# Designing a nanobody against Immunity protein 50

The target is Immunity protein 50 from Actinomycetes.

Target sequence: MKFVKVEWNPAAGGFWLDPRGYVAELPKLVDDLPKGAGAFATDPGHYDFGSPRCVKDLELVGASLAGDGDAGFEVRFGANEWKHDSGLVIRYAQVSDLRLAAPGASINDLGPVLLDEILPAKHGCRHEIVFIGGTLAISCADFDARWEWDGGPGGADFE

Starting nanobody, numbered sequentially along the chain: QVQLQESGGGLVQAGGSLRLSCAASGHTYSLYISGWFRQAPGKEREFVGAIGWVKGKTSYADSVKDRFTISRDNAKNTVYLEMNNLKPEDTAVYYCAASNTLYRDVSLERNYNYWGQGTQVTVSS

This is the structural model for those sequences.
């Protein structure tokens, strides 16, 4: 991560989570982000740790290739019933790079999401998601993030 | 950098009521779940109940479900355990716990990274 800070603090036995560097940079970044990525990053609840629209504390429950020949990728997060009202589905279009670092070797070992970061990249964006037990990073043209209870007709277009 | 302090423990007769408080200080804006645990003499520490700071959702162990109530006062950064119809088997040291991460299984001790010192509750017959 470039601006978001996620640091283990052994004295406290927990993580220091600081999205403020990224939130401060986001107004400069937004014009360079694809439309779907920009809408997700700029949601007022995205970095509000008390918001049900914040990705912190979601758990990844599935991932799959999305469709034939579009280089699409889908991730599905289950709601944490203590915070979220629904699960979250993110569909990435034209994926050019996908990296998963999970020393525990299983998707079940990732645990809750800590924070994410969305940066402009060549031909689109890069979405980095840090979990307690690993990281997932996706480079793509754009993505559409949809909360299931917020599943109105307007997802972001993928190209 | 969160400190938790329990209060309100004491001696009470069976059938009585008692209210425990857990005051949080320090970087409390990072707390999202609080739990109550208890340890009776010669037994392992066990889950009593939990409350979420976002939605106020509660969960209770079956042994206390109809008798105990967890509530919160976000302005005071304080969580309460109201214990009614107390029984001698409720005698234990009661611990407040909290976490800045919301694990799905709120009953597991390892999912809480802040702990109070405990307060003794004694229920006499």
């Amino acid at each position: 991560m470039k601006f978001v800070k996620v640091e283990w603090n052994p004295a406290a036995g927990g993580f220091w989570l600081d999205p403020r560097g990224y939130v401060a940079e986001l107004p400069k970044l937004v014009d360079d982000l694809p439309k779907g990525a920009g809408a997700f990053a700029t949601d007022p609840g995205h970095y509000d740790f008390g918001s049900p629209r914040c990705v912190k504390d979601l758990e990844l429950v599935g991932a799959s290739l999305a469709g034939d020949g579009d280089a699409g990728f889908e991730v599905r997060f289950g709601a944490n019933e203590w915070k979220h009202d629904s699960g979250l589905v993110i569909r990435y279009a034209q994926v050019s790079d996908l990296r998963l670092a999970a020393p525990g070797a299983s998707i079940n070992d990732l645990g809750p999401v800590l924070l994410d970061e969305i940066l402009p990249a060549k031909h689109g964006c890069r979405h980095e998601i840090v979990f307690i037990g690993g990281t997932l990073a996706i480079s793509c043209a754009d993505f559409d993030a949809r909360w299931e209870w917020d599943g109105g007709p307007g997802g972001a277009d993928f190209e | 950098q969160v400190q938790l302090q329990e209060s309100g423990g004491g001696l009470v007769q069976a059938g009585g009521s008692l209210r425990l408080s857990c005051a949080a200080s320090g970087h409390t804006y990072s707390l999202y779940i609080s739990g109550w645990f208890r340890q009776a003499p010669g037994k392992e520490r066990e889950f009593v109940g939990a409350i979420g700071w976002v939605k106020g959702k509660t969960s209770y162990a079956d042994s206390v479900k109809d008798r105990f109530t967890i509530s919160r006062d976000n302005a005071k950064n304080t969580v309460y355990l109201e214990m009614n119809n107390l029984k001698p088997e409720d005698t234990a040291v009661y611990y407040c716990a909290a976490s800045n991460t919301l694990y799905r299984d709120v009953s597991l001790e390892r999912n809480y990274n802040y702990w109070g010192q405990g307060t003794q509750v004694t229920v006499s017959s």

Every structure and binding effect described here is a computational prediction, not a measurement.

## Trial 1: His27→Asn

The starting design is our first baseline, and its CDR1 residue His27 rests against the target's Trp16. Is His27→Asn affinity-enhancing, affinity-reducing or affinity-neutral?

It is predicted to be neutral, so the baseline keeps histidine. The asparagine cannot be placed reliably, but the result suggests that the histidine ring gains little from touching Trp16.

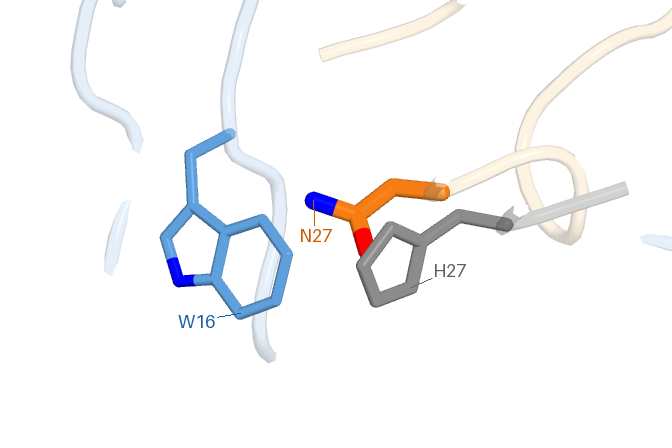
His27→Asn beside the target's Trp16, with the old side chain in gray, the new one in orange and the target in blue. Each close-up shows one of several predicted models, with close polar atoms joined by dashes; the text goes by what most predictions agree on, which may be fewer bonds.

## Trial 2: Arg104→His

In CDR3, Arg104 lies against the target's Glu59 and forms a salt bridge with it. Would the Arg104→His variant bind better or worse than the baseline?

Neither: predicted binding is about the same, and arginine stays. The shorter, mostly uncharged histidine only grazes Glu59. Elsewhere, the binder's Tyr32 and Leu102 gain packing against the target's Lys56 and Asn80 respectively, and the binder's Asn113 hydrogen-bonds to the target's Gly13 backbone. These gains may offset the lost salt bridge.

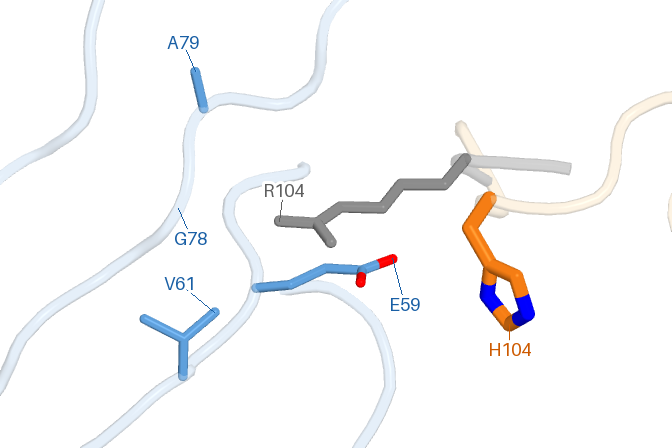
Arg104→His with the target's Glu59, Val61, Gly78 and Ala79.

## Trial 3: Val106→Ile

Val106, also in CDR3, touches Trp82 in a target loop. How does Val106→Ile alter the way the binder recognises the target?

Modelled recognition is essentially unchanged, and valine is retained. Isoleucine meets the same tryptophan and finds no new partner, so its extra carbon seems to add little.

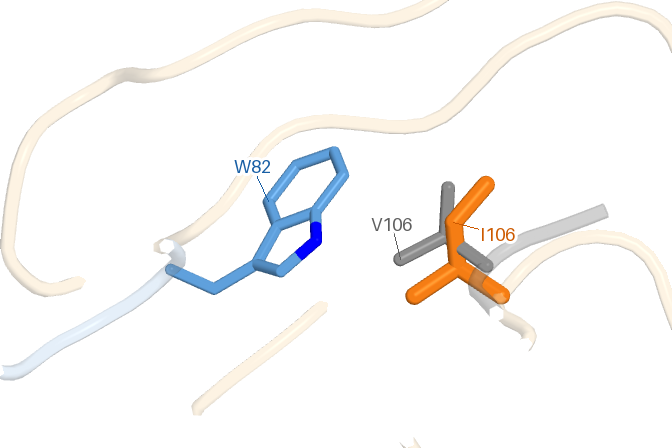
Val106→Ile next to the target's Trp82.

## Trial 4: Thr101→Glu

The binder's Thr101, in CDR3, sits against the target's Pro112. Is binding impaired by Thr101→Glu?

Yes, it is predicted to be, and the substitution is dropped. The glutamate's position is uncertain. A long, charged side chain plausibly suits neither the nonpolar patch formed by the target's Pro112, Leu114 and Ile132 nor the like charge of its nearby Asp57.

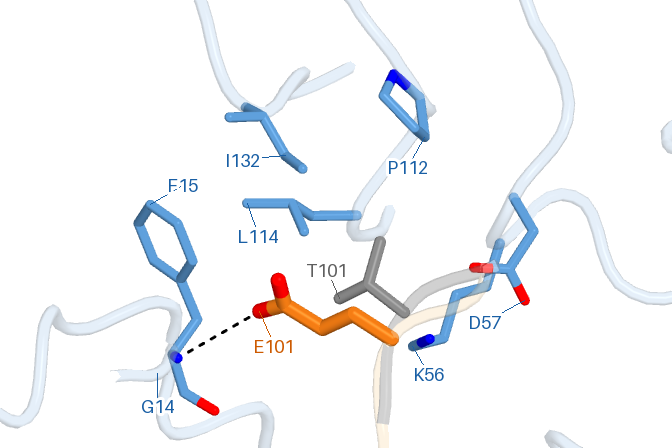
Thr101→Glu among target residues including Lys56, Asp57, Pro112, Leu114 and Ile132.

## Trial 5: Lys55→Asn

Lys55 in CDR2 lies along the target's Trp82 and Lys83, hydrogen-bonds to its His84 backbone and forms a salt bridge with its Asp85. Briefly, what does Lys55→Asn do to binding?

It has no clear predicted effect, so lysine remains. Asparagine still touches the target's Trp82 and now hydrogen-bonds to the backbone of Glu81 and Trp82. This alternative hold on the loop may compensate for the contacts it gives up.

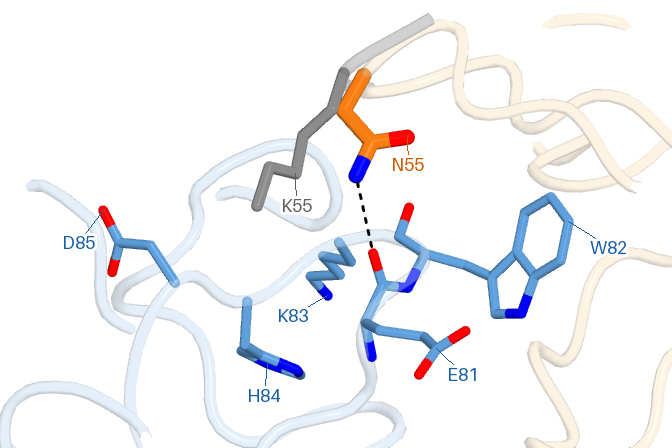
Lys55→Asn beside the target loop from Glu81 to Asp85.

## Trial 6: Tyr103→Leu

Tyr103 in CDR3 leans on the target's Pro112 and Ile132. In terms of binding, is Tyr103→Leu an improvement or a regression?

It is a predicted regression, and the baseline stands. No dependable placement emerges for the leucine. Since it too is hydrophobic, this patch may need the reach and flat face of a ring.

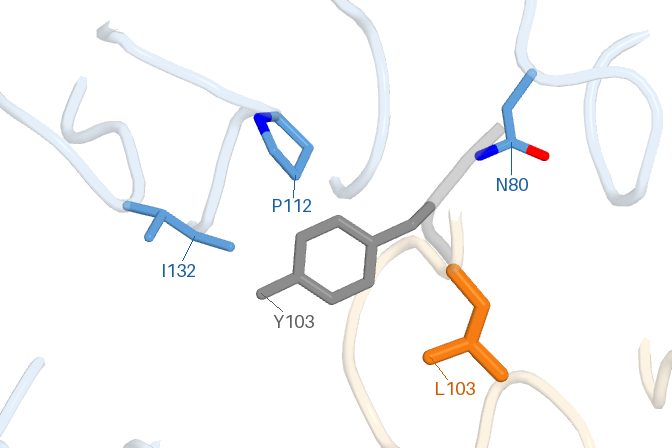
Tyr103→Leu with the target's Asn80, Pro112 and Ile132.

## Trial 7: Thr101→Val

The baseline still has Thr101 against the target's Pro112. Would you categorise Thr101→Val as enhancing affinity, reducing it or leaving it alone?

It enhances predicted affinity, and Val101 enters the baseline. Valine keeps the Pro112 contact and also reaches the target's Ile132. It has nearly threonine's shape, with a methyl in place of the hydroxyl. Together with the glutamate result, this suggests that the site prefers a compact, nonpolar side chain.

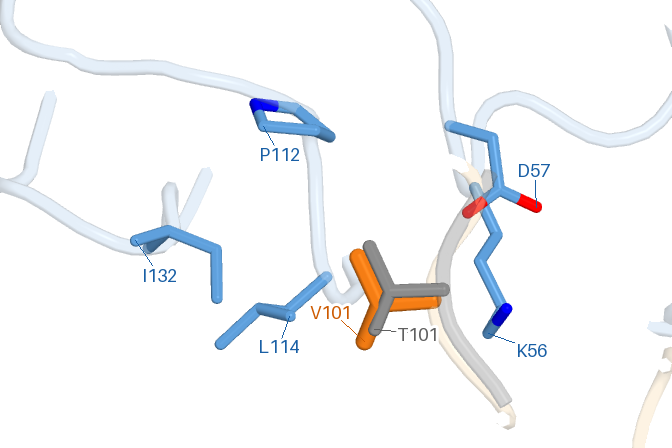
Thr101→Val with the target's Lys56, Asp57, Pro112, Leu114 and Ile132.

## Trial 8: Arg104→Ile

In the new baseline, Arg104 keeps its salt bridge to the target's Glu59. Would the Arg104→Ile variant bind the target more or less tightly than the baseline?

It is predicted to bind less tightly, so it is set aside. The isoleucine has no well-defined position. Histidine gives up the same salt bridge without a net cost, so the likelier trouble is a branched, hydrophobic side chain that sits poorly beside the acid or strains CDR3.

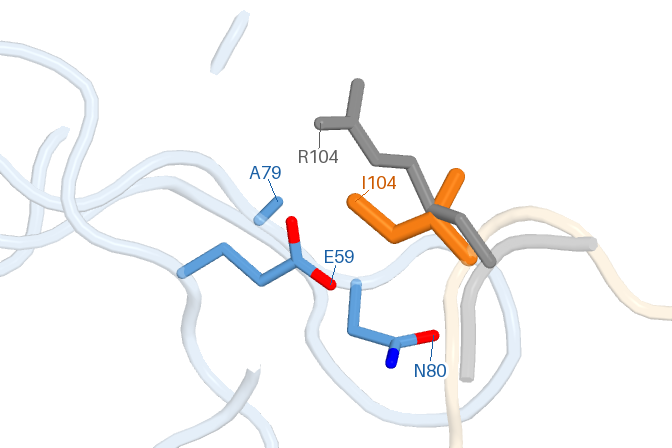
Arg104→Ile near the target's Glu59, Ala79 and Asn80.

## Trial 9: Lys55→Glu

The binder's Lys55 still contacts the target's Trp82, Lys83 and His84 and pairs with its Asp85. What does Lys55→Glu do to recognition of the target?

Predicted recognition worsens sharply, and lysine is kept. Where the glutamate would lie is unclear, but it brings negative charge toward the target's Glu81 and Asp85. Because neutral asparagine is tolerated, repulsion is a likelier explanation than the missing salt bridge alone.

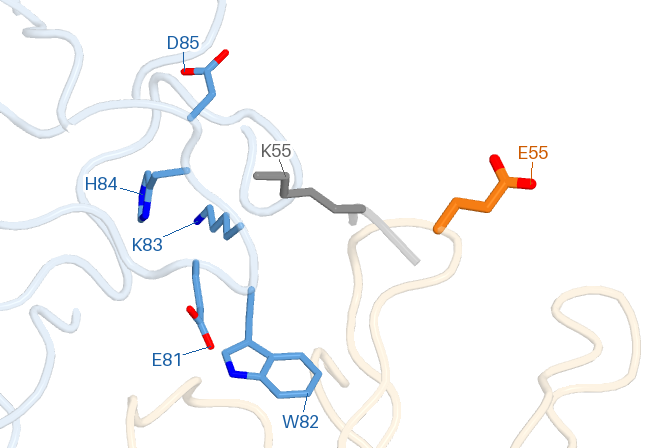
Lys55→Glu with the target's Glu81, Trp82, Lys83, His84 and Asp85.

## Trial 10: Tyr32→Ser

Tyr32 in CDR1 touches the target's Phe49 in the starting design but has no consistent partner in the current baseline. Does Tyr32→Ser impair binding?

Not at all: predicted binding is greatly enhanced, and Ser32 joins the baseline. Serine hydrogen-bonds to the target's Lys56. The binder's Tyr29, Val101 and Leu102 also gain packing against the target's Phe49, Leu114 and Asn80 respectively, although the binder's Tyr103 leaves the target's Pro112. Removing a bulky, underused ring may let CDR1 and CDR3 settle closer.

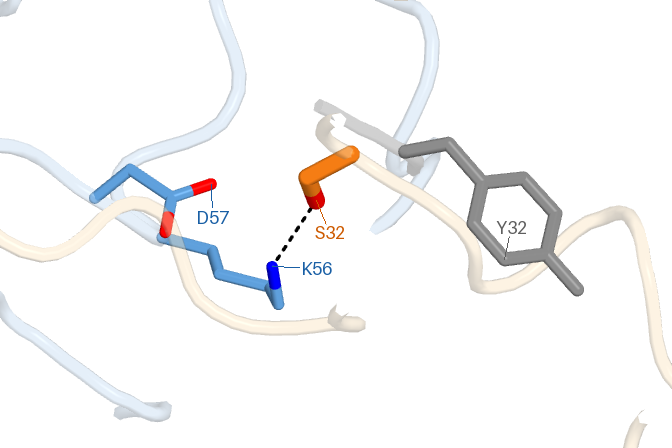
Tyr32→Ser beside the target's Lys56 and Asp57.

## Trial 11: Ile51→Leu + Arg104→Gly

Ile51 in CDR2 only brushes the target's Trp82, while the binder's Arg104 pairs with the target's Glu59 and hydrogen-bonds to the target's Asn108 backbone. In short, how does Ile51→Leu + Arg104→Gly affect binding?

It improves computed binding, and both substitutions are carried forward. Leu51 scarcely reaches Trp82, Gly104 scarcely reaches Glu59, and the binder's Tyr29 gains a hydrogen bond to the target's Leu17 backbone. The contacts at the substituted positions do not explain the gain. Glycine might relax CDR3, but neither substitution can be credited alone.

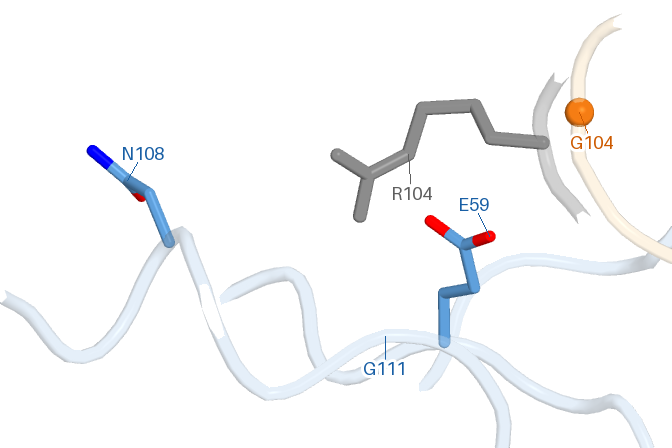
Arg104→Gly with the target's Glu59, Asn108 and Gly111.

## Trial 12: Ser30→Phe + Leu102→Ala

Ser30 in CDR1 touches the target's Phe49. Leu102 in CDR3 nestles among the target's Asp57, Asn80, Trp82 and Lys83, with its own backbone hydrogen-bonded to Asp57 and Asn80. Is Ser30→Phe + Leu102→Ala a step forward or back for binding?

The prediction is a step back, so neither is adopted. Phe30 spreads across the target's Trp16, Leu17 and Phe49, while Ala102 keeps the backbone bonds but packs against Asp57 alone. The binder's Tyr29 shifts its hydrogen bond from the target's Leu17 to the target's Tyr47, and the binder's Asn113 leaves the target's Gly14. Losing leucine's packing may outweigh what phenylalanine adds, though the trial cannot separate them.

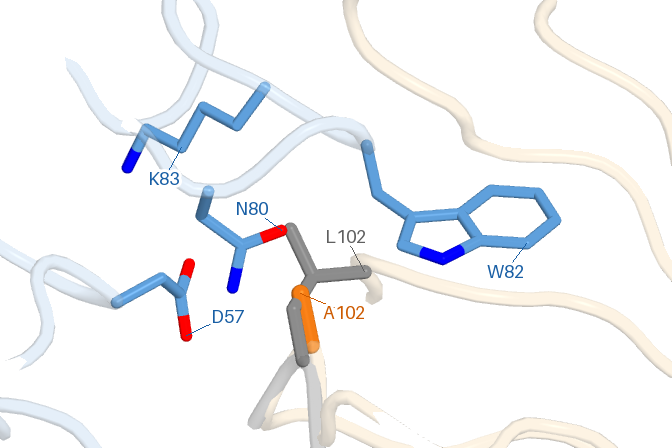
Leu102→Ala among the target's Asp57, Asn80, Trp82 and Lys83.

## Trial 13: Ala50→Met

Ala50 in CDR2 makes only glancing contact with the target's Trp82. Does Ala50→Met count as affinity-enhancing, affinity-reducing or neutral?

It is predicted to reduce affinity, and alanine stays. Methionine does press against Trp82, and the binder's Tyr103 regains the target's Pro112. However, the binder's Ile33 and Lys57 lose their packing against the target's Trp82 and Glu81 respectively. The larger side chain appears to win its contact by displacing its neighbours.

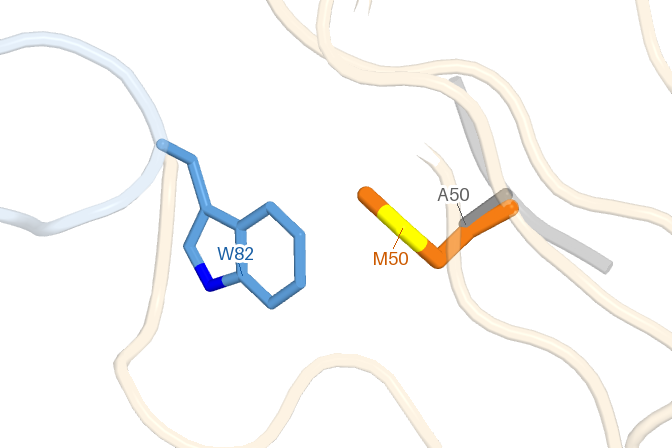
Ala50→Met next to the target's Trp82.

## Trial 14: Lys57→Trp

The binder's Lys57, in CDR2, runs alongside the target's Glu81 and Trp82. Would the Lys57→Trp variant bind better or worse than the baseline?

It is expected to bind far worse and is discarded. The new ring cannot be located with confidence. Lysine's flexibility and positive charge probably suit the space beside acidic Glu81, and a bulky tryptophan offers neither.

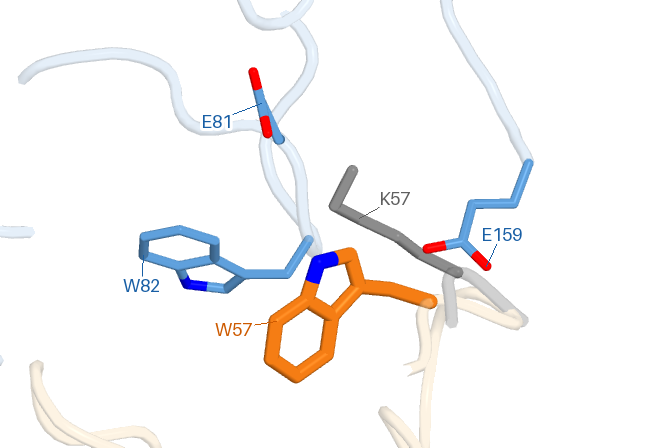
Lys57→Trp with the target's Glu81, Trp82 and Glu159.

## Trial 15: Tyr29→Lys + Leu102→Tyr

Tyr29 in CDR1 touches the target's Arg20 and Phe49 and hydrogen-bonds to its Leu17 backbone. The binder's Leu102 still sits among the target's Asp57, Asn80, Trp82 and Lys83. How does Tyr29→Lys + Leu102→Tyr change recognition?

Modelled recognition worsens, leaving the baseline as it is. Lys29 finds no lasting partner, perhaps repelled by Arg20. Tyr102 touches the same residues as leucine, but its backbone loses the hydrogen bond to Asn80, possibly because the ring shifts the loop. Either substitution, or both, could be responsible.

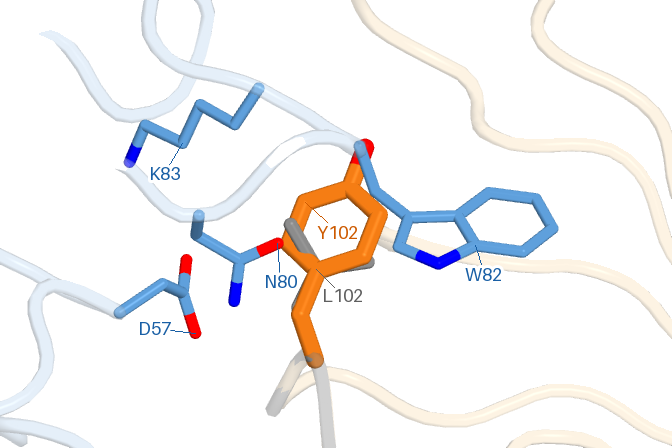
Leu102→Tyr among the target's Asp57, Asn80, Trp82 and Lys83.

## Trial 16: Ser32→Gln

The binder's Ser32 hydrogen-bonds to the target's Lys56. Is binding impaired by Ser32→Gln?

No, predicted binding is enhanced, and Gln32 enters the baseline. Glutamine trades the Lys56 bond for hydrogen bonds to the target's Lys83 and the backbone of its Phe49, while the binder's Tyr29 loses its bond to the target's Leu17. Small size alone is apparently not what this position needs: a slender, flexible polar side chain can bridge separate target loops.

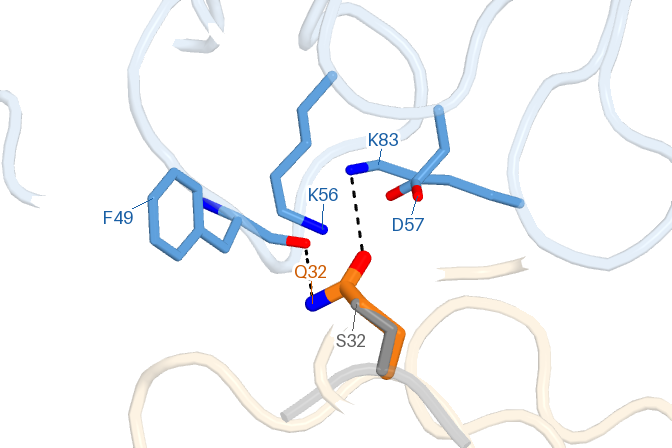
Ser32→Gln with the target's Phe49, Lys56, Asp57 and Lys83.

## The resulting design

The best design overall carries Tyr32→Gln + Ile51→Leu + Thr101→Val + Arg104→Gly. It is predicted to bind far better than the starting nanobody, and its interface is modelled with confidence.

Final sequence: QVQLQESGGGLVQAGGSLRLSCAASGHTYSLQISGWFRQAPGKEREFVGALGWVKGKTSYADSVKDRFTISRDNAKNTVYLEMNNLKPEDTAVYYCAASNVLYGDVSLERNYNYWGQGTQVTVSS

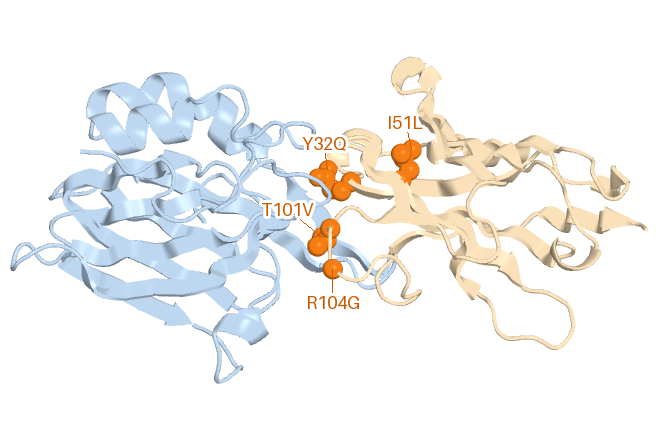
The whole final complex, with the target in pale blue, the binder in pale orange and the side chains that differ from the start as orange spheres.

## What this target wants from a binder

The predictions favor a binder that surrounds the target's Trp82 without crowding it. The binder's Ile33, Ala50, Lys55, Lys57, Ser59, Leu102 and Val106 share that job. Alanine does better than methionine at binder position 50, and lysine far better than tryptophan at 57. Position 55, which faces the acidic residues of that target loop, accepts lysine or asparagine but strongly disfavors glutamate.

In CDR3, the predictions favor compact, nonpolar valine at 101 and aromatic tyrosine at 103, against the target's Pro112 and Ile132. Glutamate at 101 and leucine at 103 both fare worse. The binder's Leu102 combines packing with backbone bonds to the target's Asp57 and Asn80 and looks worth keeping, although its replacements appear only in paired substitutions. Binder position 104 can do without its salt bridge, accepting histidine, or glycine alongside Leu51, but isoleucine is disfavored.

In CDR1, the binder's Tyr29 and Ser30 lie against the target's Phe49. At nearby binder position 32, the predictions favor replacing the bulky ring with a polar side chain that hydrogen-bonds to the target, with glutamine ahead of serine.